User: How does a nanobody grip a surface where acidic side chains, which are costly to pull out of water, lie among hydrophobic ones? The target is the mitotic spindle assembly checkpoint protein MAD2B-like isoform X1 from Limulus polyphemus.

Target sequence: MEVCKVAADIYSEFMEVAINIILYWRNVYPAGAFEKGKIYNIPVHIAVHPEVQSYIENCIKIIHKLIENNEVEQVVICIFDRTLKPIEQFIFDIKIPTIHTLDENNCFLDVELALRSFCLKIATFSGIIEPDPLAFCFAVQLHTKESTGAALAFNEDVADEKSPWIEADSEHVTVKGGVIVPLRAATTCLGKMQLYIIRTKKEG

Starting nanobody: QVQLVETGGGLVQPGGSLRLSCTASGFLSDKRSRTWYRQAPGKQRELVAVIYGWGGTTNYTDSVRGRFTISRDNTKNMVYLQMNSLKPEDTAVYYCNVGFYSSWGQGTQVTVSS

Structure prediction before any mutation:
């Protein structure tokens, strides 16, 4: 079984969940904008607004293709204030193994346990570091292995009817002067995934 | 709301076969995974098989790999579990689930005994 095809399927479902729970736990939308669900044997929260669901699904479609082609390096969920300055970024660093075929042994359980732990860490992080009250909207940004280093940004606030993906200016897509908070890393048969956050410093 | 109904269980001898079906009411996204779980008396519910919605990858717990096959028919909102070479250890109530869905149906009993 080809590892990139398997990773694309599994990681796409995970990224859909991860985006939704980040939006919930970081108060990008009010709690009433979510319904309860379950995956990986844990409770999760899923945004109910059709425009948010559609945006996420379109992002996941592209993420799925990039993972299938082994072109993804990072998936970033960027949270912005009302002036569209990035204030917090959740960064998923993804490395697919160089081995092209999967061993069928025990991959299923280990991957699920790792994905569950990422979801739980996002939730527990929110109990330690409060969401920024300025959080207003979000966008999904993709960093690929392409040699030109082009970053693809899927920006909800630039929701025109043409293409939701634009080449992002590196200064606009990063939290300037931010604090890096490592959250979780895991290695499975599908490779390595690392989650960390970059967030603005609070003045005290 | 999604309602799930599992059917196709029964009593079978070791080495026999059964095909389980899961019917879902309402409209479901094709992009949500479909999963079979099972629960033996006194044990926790365990995952048996999954089919992912984005690309159709299947995966199985080790004890059933090579014997069970999960499949789906999106036009009928159905998911199936073909169970071959059944063993007494496969005796359990079998449940289907849909990704992100938080409710369970009644399940269907599978009993494998000589």
């Amino acid at each position: 079984m080809e590892v990139c095809k398997v990773a694309a399927d599994i990681y796409s479902e995970f990224m859909e969940v991860a985006i939704n729970i980040i939006l919930y736990w970081r108060n990008v939308y009010p709690a009433g904008a979510f319904e309860k669900g379950k995956i990986y044997n844990i409770p999760v929260h899923i945004a109910v607004h059709p425009e948010v669901q559609s945006y996420i699904e379109n992002c996941i479609k592209i993420i799925h293709k990039l993972i299938e082609n082994n072109e993804v390096e990072q998936v970033v969920i960027c949270i912005f204030d009302r002036t569209l300055k990035p204030i917090e970024q959740f960064i998923f660093d993804i490395k697919i193994p160089t081995i092209h075929t999967l061993d069928e042994n025990n991959c299923f359980l280990d991957v699920e346990l790792a994905l569950r732990s990422f979801c739980l860490k996002i939730a527990t992080f929110s109990g330690i570091i409060e969401p920024d009250p300025l959080a207003f909207c979000f966008a999904v940004q993709l960093h690929t292995k392409e040699s030109t280093g082009a970053a693809l940004a899927f920006n909800e606030d630039v929701a025109d009817e043409k293409s939701p993906w634009i080449e992002a200016d590196s200064e606009h897509v990063t939290v300037k002067g931010g604090v890096i908070v490592p959250l979780r890393a895991a290695t499975t048969c599908l490779g390595k995934m690392q989650l960390y956050i970059i967030r603005t410093k609070k003045e005290g | 709301q999604v309602q799930l109904v599992e059917t196709g269980g029964g009593l079978v001898q070791p080495g026999g076969s059964l095909r389980l079906s899961c019917t879902a009411s309402g409209f479901l996204s094709d992009k949500r995974s479909r999963t079979w779980y099972r629960q033996a008396p006194g044990k926790q519910r365990e995952l048996v098989a999954v089919i992912y919605g984005w690309g159709g990858t299947t995966n199985y717990t080790d004890s059933v790999r090579g014997r069970f096959t999960i499949s789906r028919d999106n036009t009928k909102n159905m998911v199936y579990l073909q169970m071959n070479s059944l063993k007494p250890e496969d005796t359990a109530v079998y449940y289907c689930n849909v990704g992100f869905y938080s409710s369970w149906g009644q399940g269907t009993q599978v009993t494998v005994s000589s």

Advisor: It has to cover the hydrophobic groups while leaving the carboxylates with polar partners or water. Here the target's helices present D9, E13, E16 and E57 alongside V6, I10, V17 and I60, and its strands add K38, I39 and I46. All structures and binding effects here are computed, and none of these nanobodies has been made or tested. Numbering runs sequentially along each chain, with no antibody scheme. Each variant is compared with the parent sequence, the best design up to that point.

User: In the nanobody's CDR2, Y52 lies against the target's D9, I10 and E13. What does Y52->M do?

Advisor: It is predicted to be very harmful. Methionine keeps D9 and I10 but trades E13 for F108, and the nanobody shifts. Its framework gains contacts with the target's E104, while CDR1 loses a salt bridge to E16 and a hydrogen bond to E13. A flexible, nonpolar chain may be a poor substitute for tyrosine beside these acids.

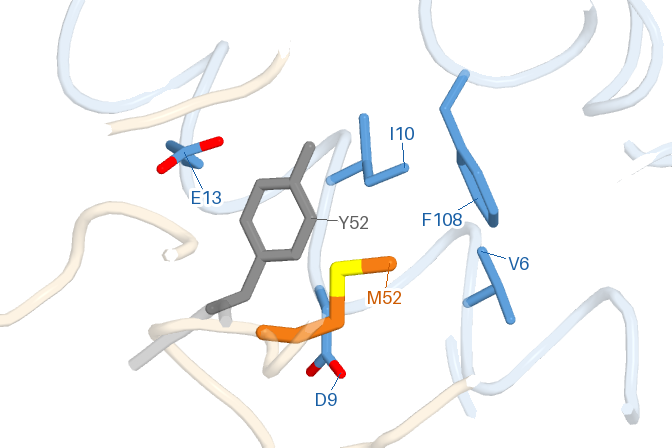
Y52->M is shown with the old side chain gray, the new one orange, and target residues including D9, I10, E13 and F108 blue. These views use one predicted model apiece and draw its polar contacts as dashes; the text goes by what most predictions agree on, which may be fewer bonds.

User: What about S33->D/Y52->R? Besides replacing that tyrosine, it changes CDR1's S33, which hydrogen-bonds to the target's E13 through backbone and side chain.

Advisor: The pair is predicted to be severely harmful, and no reliable binding pose emerges. Aspartate could repel E13, and arginine may fit badly near I10, but their effects cannot be separated.

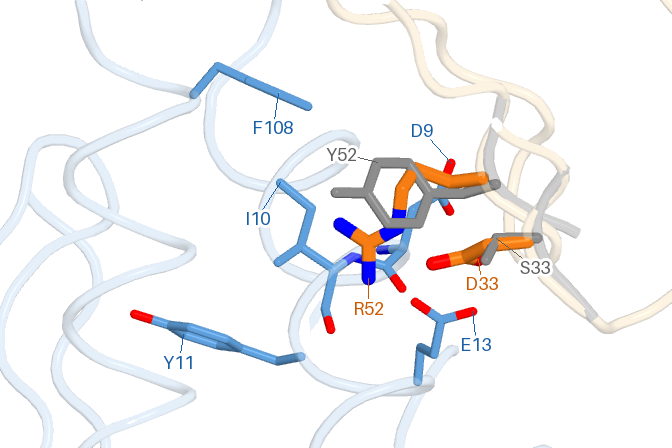
S33->D/Y52->R is laid onto the parent's pose near target residues D9, I10 and E13.

User: In CDR2, the backbones of G56 and T57 hydrogen-bond to the target's D9. T57 also bonds to it through its hydroxyl and touches V6. How does G56->F/T57->Y fare?

Advisor: This variant is predicted to be harmful. F56 only grazes D9, while Y57 reaches the target's M1 and K5 and hydrogen-bonds to E68 in a shifted pose. Neither position keeps its bonding to D9, which suggests that small residues cradle this carboxylate better, though either mutation could be responsible.

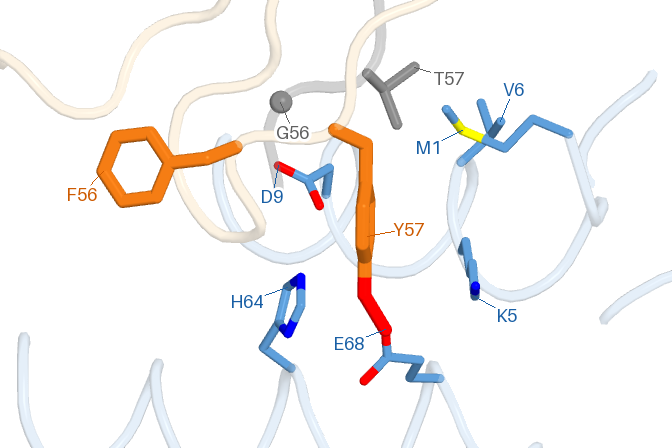
G56->F/T57->Y appears with target residues M1, K5, V6, D9 and E68.

User: CDR1's R32 forms a salt bridge with the target's E16, and CDR3's S102 brushes its K36 and K38. What happens with R32->L/S102->D?

Advisor: Together they are predicted to be helpful, and this variant becomes the parent sequence. L32 has no persistent target contact, D102 settles against K38, and the S33 backbone bond to E13 is lost. Aspartate may suit the positive charge of K38, although no salt bridge appears there. The contacts do not fully explain the gain, and neither mutation can take sole credit.

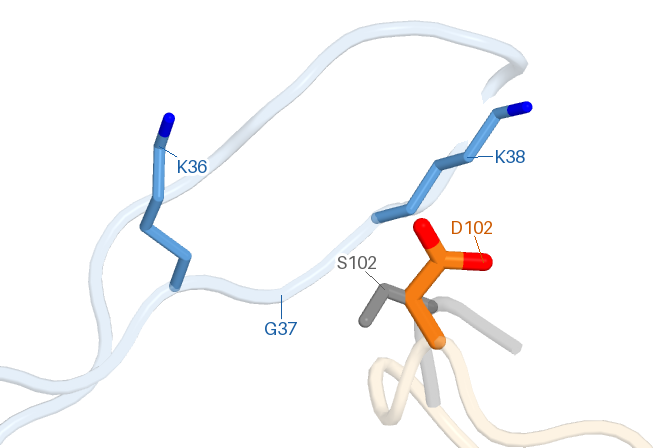
S102->D is shown beside target residues K36, G37 and K38.

User: Y52 still touches the target's D9, I10 and E13. What if only its hydroxyl goes, with Y52->F?

Advisor: That is predicted to be strongly harmful. Phenylalanine touches the same residues, so the contacts offer no explanation. The hydroxyl may make the ring more compatible with its acidic surroundings, but no specific hydrogen bond is evident.

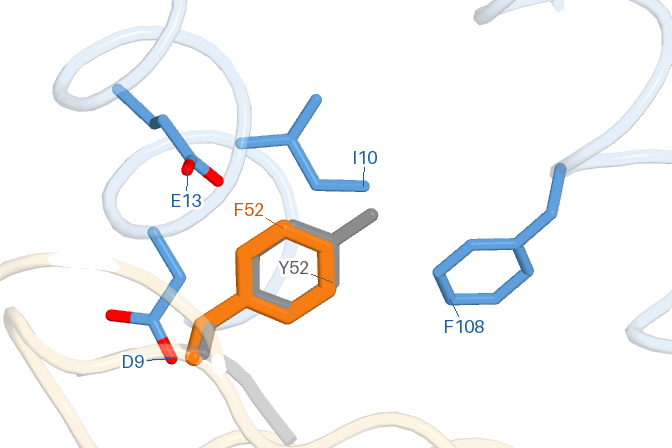
Y52->F is drawn with target residues D9, I10, E13 and F108.

User: G99 in CDR3 makes only glancing contact with the target's K38. How about G99->D?

Advisor: The mutation is predicted to be harmful. D99 touches the target's I39 but sits close to E13, where like charges probably repel. CDR2 also rearranges its contacts: W54 gains a hydrogen bond to E16, while Y52 and G55 lose their hold on D9.

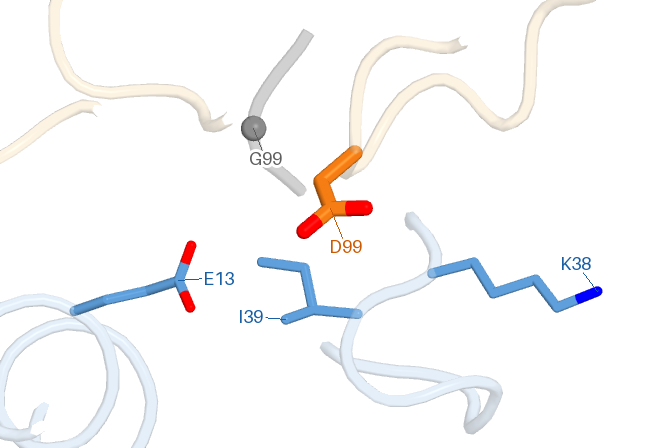
G99->D is shown among target residues E13, K38 and I39.

User: CDR1's K31 just grazes the target's E57. What does K31->R/Y52->F give, with the tyrosine over D9, I10 and E13 changed as well?

Advisor: The combination is predicted to be very harmful. R31 forms a salt bridge with E57, and F52 keeps D9 and I10 but loses E13. Since Y52->F does comparable damage alone, it is the likely cause.

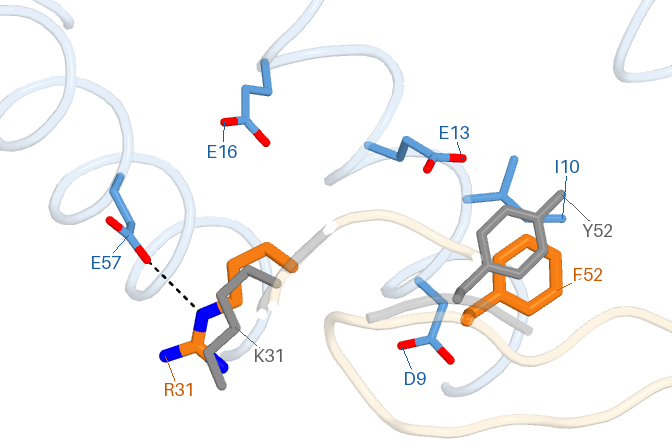
K31->R/Y52->F appears with target residues D9, I10, E13, E16 and E57.

User: And K31->R alone, replacing the lysine that skims E57?

Advisor: It is predicted to be harmless, with no real gain, so the parent sequence stays. Arginine forms salt bridges with the target's E16 and E57. The cost of desolvating the charges and fixing a long side chain may cancel their attraction.

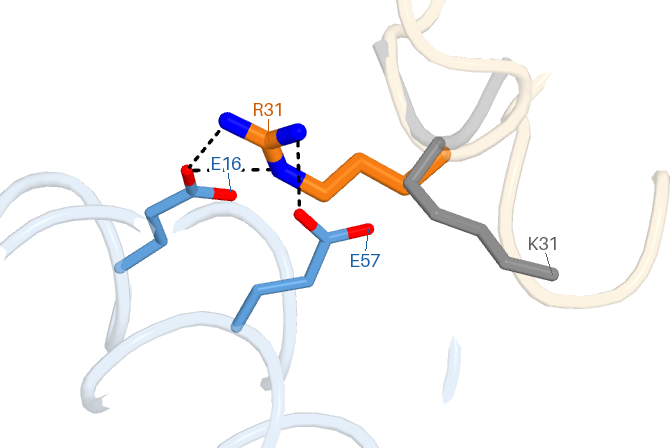
K31->R is shown with target residues E16 and E57.

User: What does Y52->L do at the position covering the target's D9, I10 and E13?

Advisor: Leucine is predicted to be harmful, though less so than methionine or phenylalanine. It touches V6, D9 and I10 but not E13, and the pose shifts, pulling the nanobody's T57 out of its packing with V6 and D9. All three replacements lack tyrosine's hydroxyl, which may be their shared weakness. Why leucine costs less is unclear.

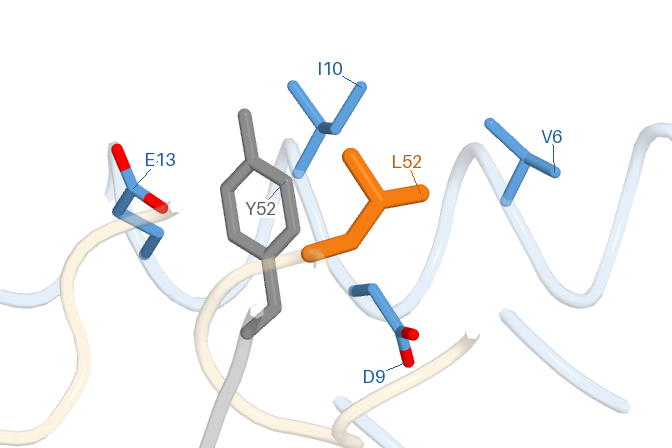
Y52->L is drawn beside target residues V6, D9, I10 and E13.

User: The nanobody's S33 still hydrogen-bonds to the target's E13 through its side chain. What comes of S33->V?

Advisor: A large loss follows: valine is predicted to be very harmful. It rests against E13 but cannot donate a side-chain hydrogen bond, so it probably shields the carboxylate from water without compensating it.

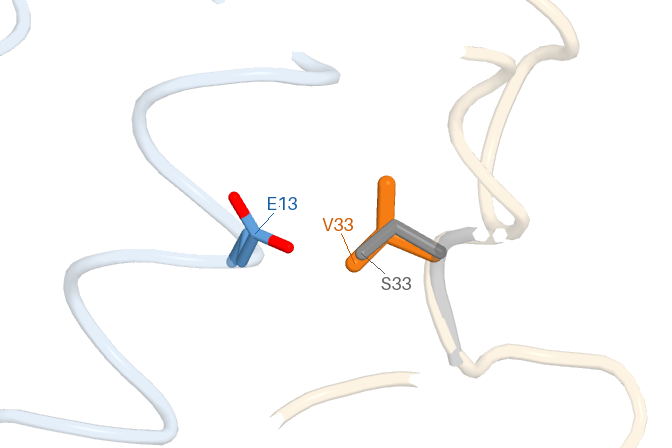
S33->V is shown next to target residue E13.

User: How does S33->N/Y52->R do, replacing both that serine and the tyrosine over D9, I10 and E13?

Advisor: This pair is predicted to be severely harmful and yields no dependable pose. Both variants carrying R52 behave this way, which casts suspicion on arginine despite the nearby acids. Both also lose S33, however, so the cause remains open.

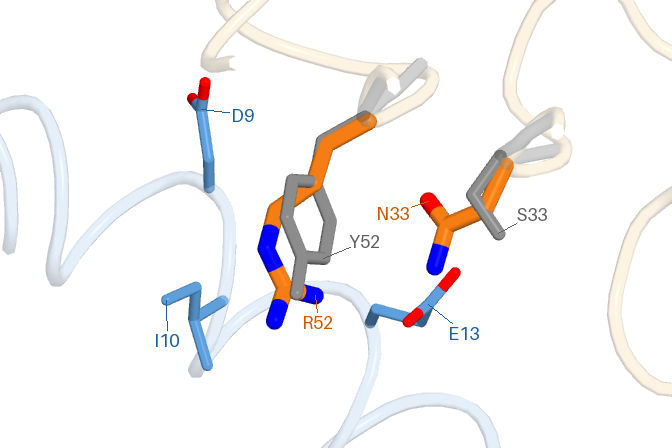
S33->N/Y52->R is laid onto the parent's pose with target residues D9, I10 and E13.

User: G56 bonds to the target's D9 through its backbone, and D102 lies against its K38. What about G56->R/D102->L?

Advisor: These mutations are predicted to be very harmful together, leaving the pose unresolved. Arginine might distort the CDR2 turn, and leucine removes a negative charge beside K38. Either or both could matter.

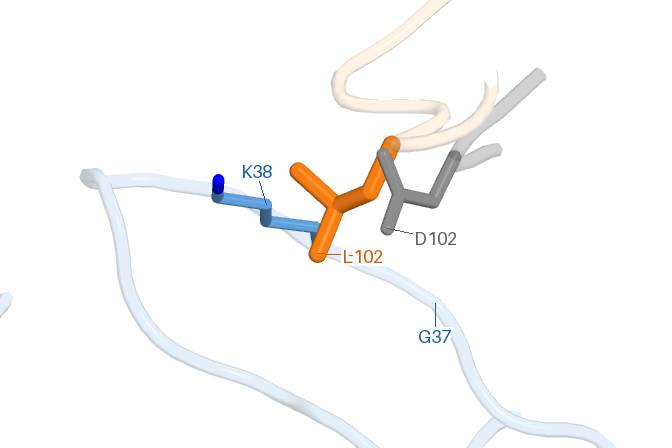
D102->L is laid onto the parent's pose near target residues G37 and K38.

User: CDR1's S29 lightly touches the target's E57. CDR3's F100 contacts E16 and I46 and forms a backbone-to-backbone hydrogen bond with K38. What does S29->Y/F100->L do?

Advisor: It is predicted to be harmful. Y29 reaches the target's I46 and Q53 and hydrogen-bonds to the backbone of A47. L100 keeps the K38 bond and touches V17, I39 and I46. These contacts look reasonable and do not explain the loss. Leucine may fill the patch less well than a ring, or Y29 may be too bulky.

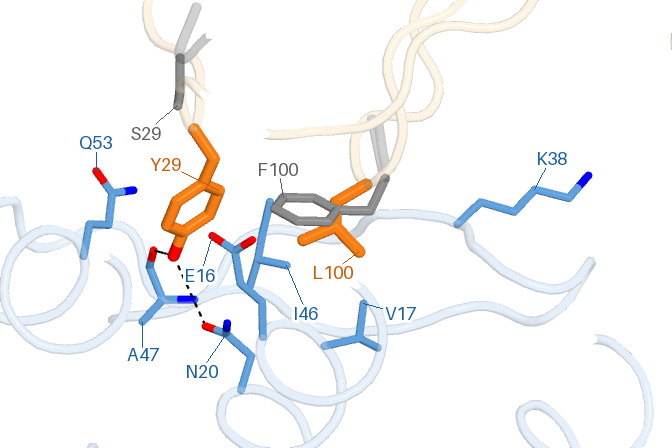
S29->Y/F100->L appears with target residues including V17, K38, I46, A47 and Q53.

User: What if that phenylalanine, against E16 and I46, gains a hydroxyl through F100->Y?

Advisor: Tyrosine is predicted to be harmless but no better, and it is not carried forward. It retains I46 and the backbone bond to K38. In CDR2, W54 gains a backbone bond to the target's H64 as G55 loses its bond to D9. The patch seems to accept either ring.

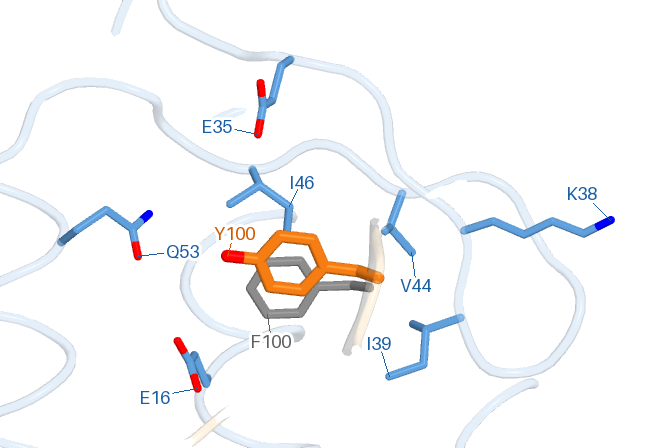
F100->Y is shown with target residues including E16, K38, I39, V44 and I46.

User: The parent sequence still has K31, in faint contact with the target's E57. How does K31->S fare?

Advisor: Serine is predicted to be helpful, and the mutation is kept. S31 hydrogen-bonds to the target's E16. Nearby, S29 settles against E57, L32 meets E16, and S33 regains its backbone bond to E13, although Y52 and W54 give up some contacts. A short polar side chain may let CDR1 sit closer than lysine or arginine allows.

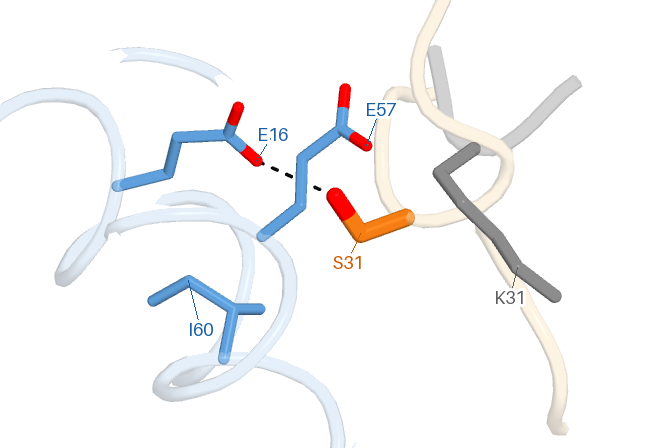
K31->S is drawn with target residues E16, E57 and I60.

User: Which design comes out best overall?

Advisor: The one carrying K31->S/R32->L/S102->D. It is predicted to bind far better than the starting nanobody, with a confidently modelled interface.

Final sequence: QVQLVETGGGLVQPGGSLRLSCTASGFLSDSLSRTWYRQAPGKQRELVAVIYGWGGTTNYTDSVRGRFTISRDNTKNMVYLQMNSLKPEDTAVYYCNVGFYDSWGQGTQVTVSS

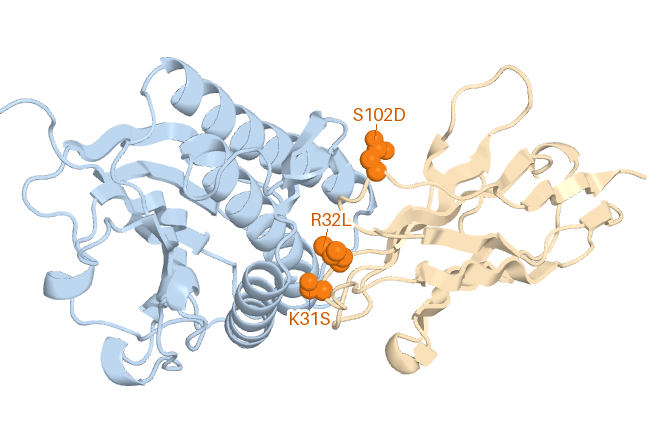
The final complex shows the target in pale blue and the nanobody in pale orange, with side chains that differ from the start as orange spheres.

User: So what does this target want from a binder?

Advisor: The predictions favor small, neutral hydrogen-bond donors facing its acids: binder S31 for E16, S33 for E13, and T57 with the G55 and G56 backbone for D9. They favor tyrosine specifically at binder position 52, over D9 and I10. Position 100 accepts phenylalanine or tyrosine against the hydrophobic patch around I46, with its backbone bonded to K38. W54 covers the target's I60, K61 and H64, though no variant probes it. L32 and D102, the latter beside K38, are supported only as a pair.

The predictions argue against replacing Y52, putting valine at 33, adding bulk to the 56–57 turn, or placing an acid at 99 near E13. Nor do they reward salt bridges for their own sake: at position 31, a well-placed serine hydroxyl is predicted to serve this acidic surface better than a long, positively charged side chain.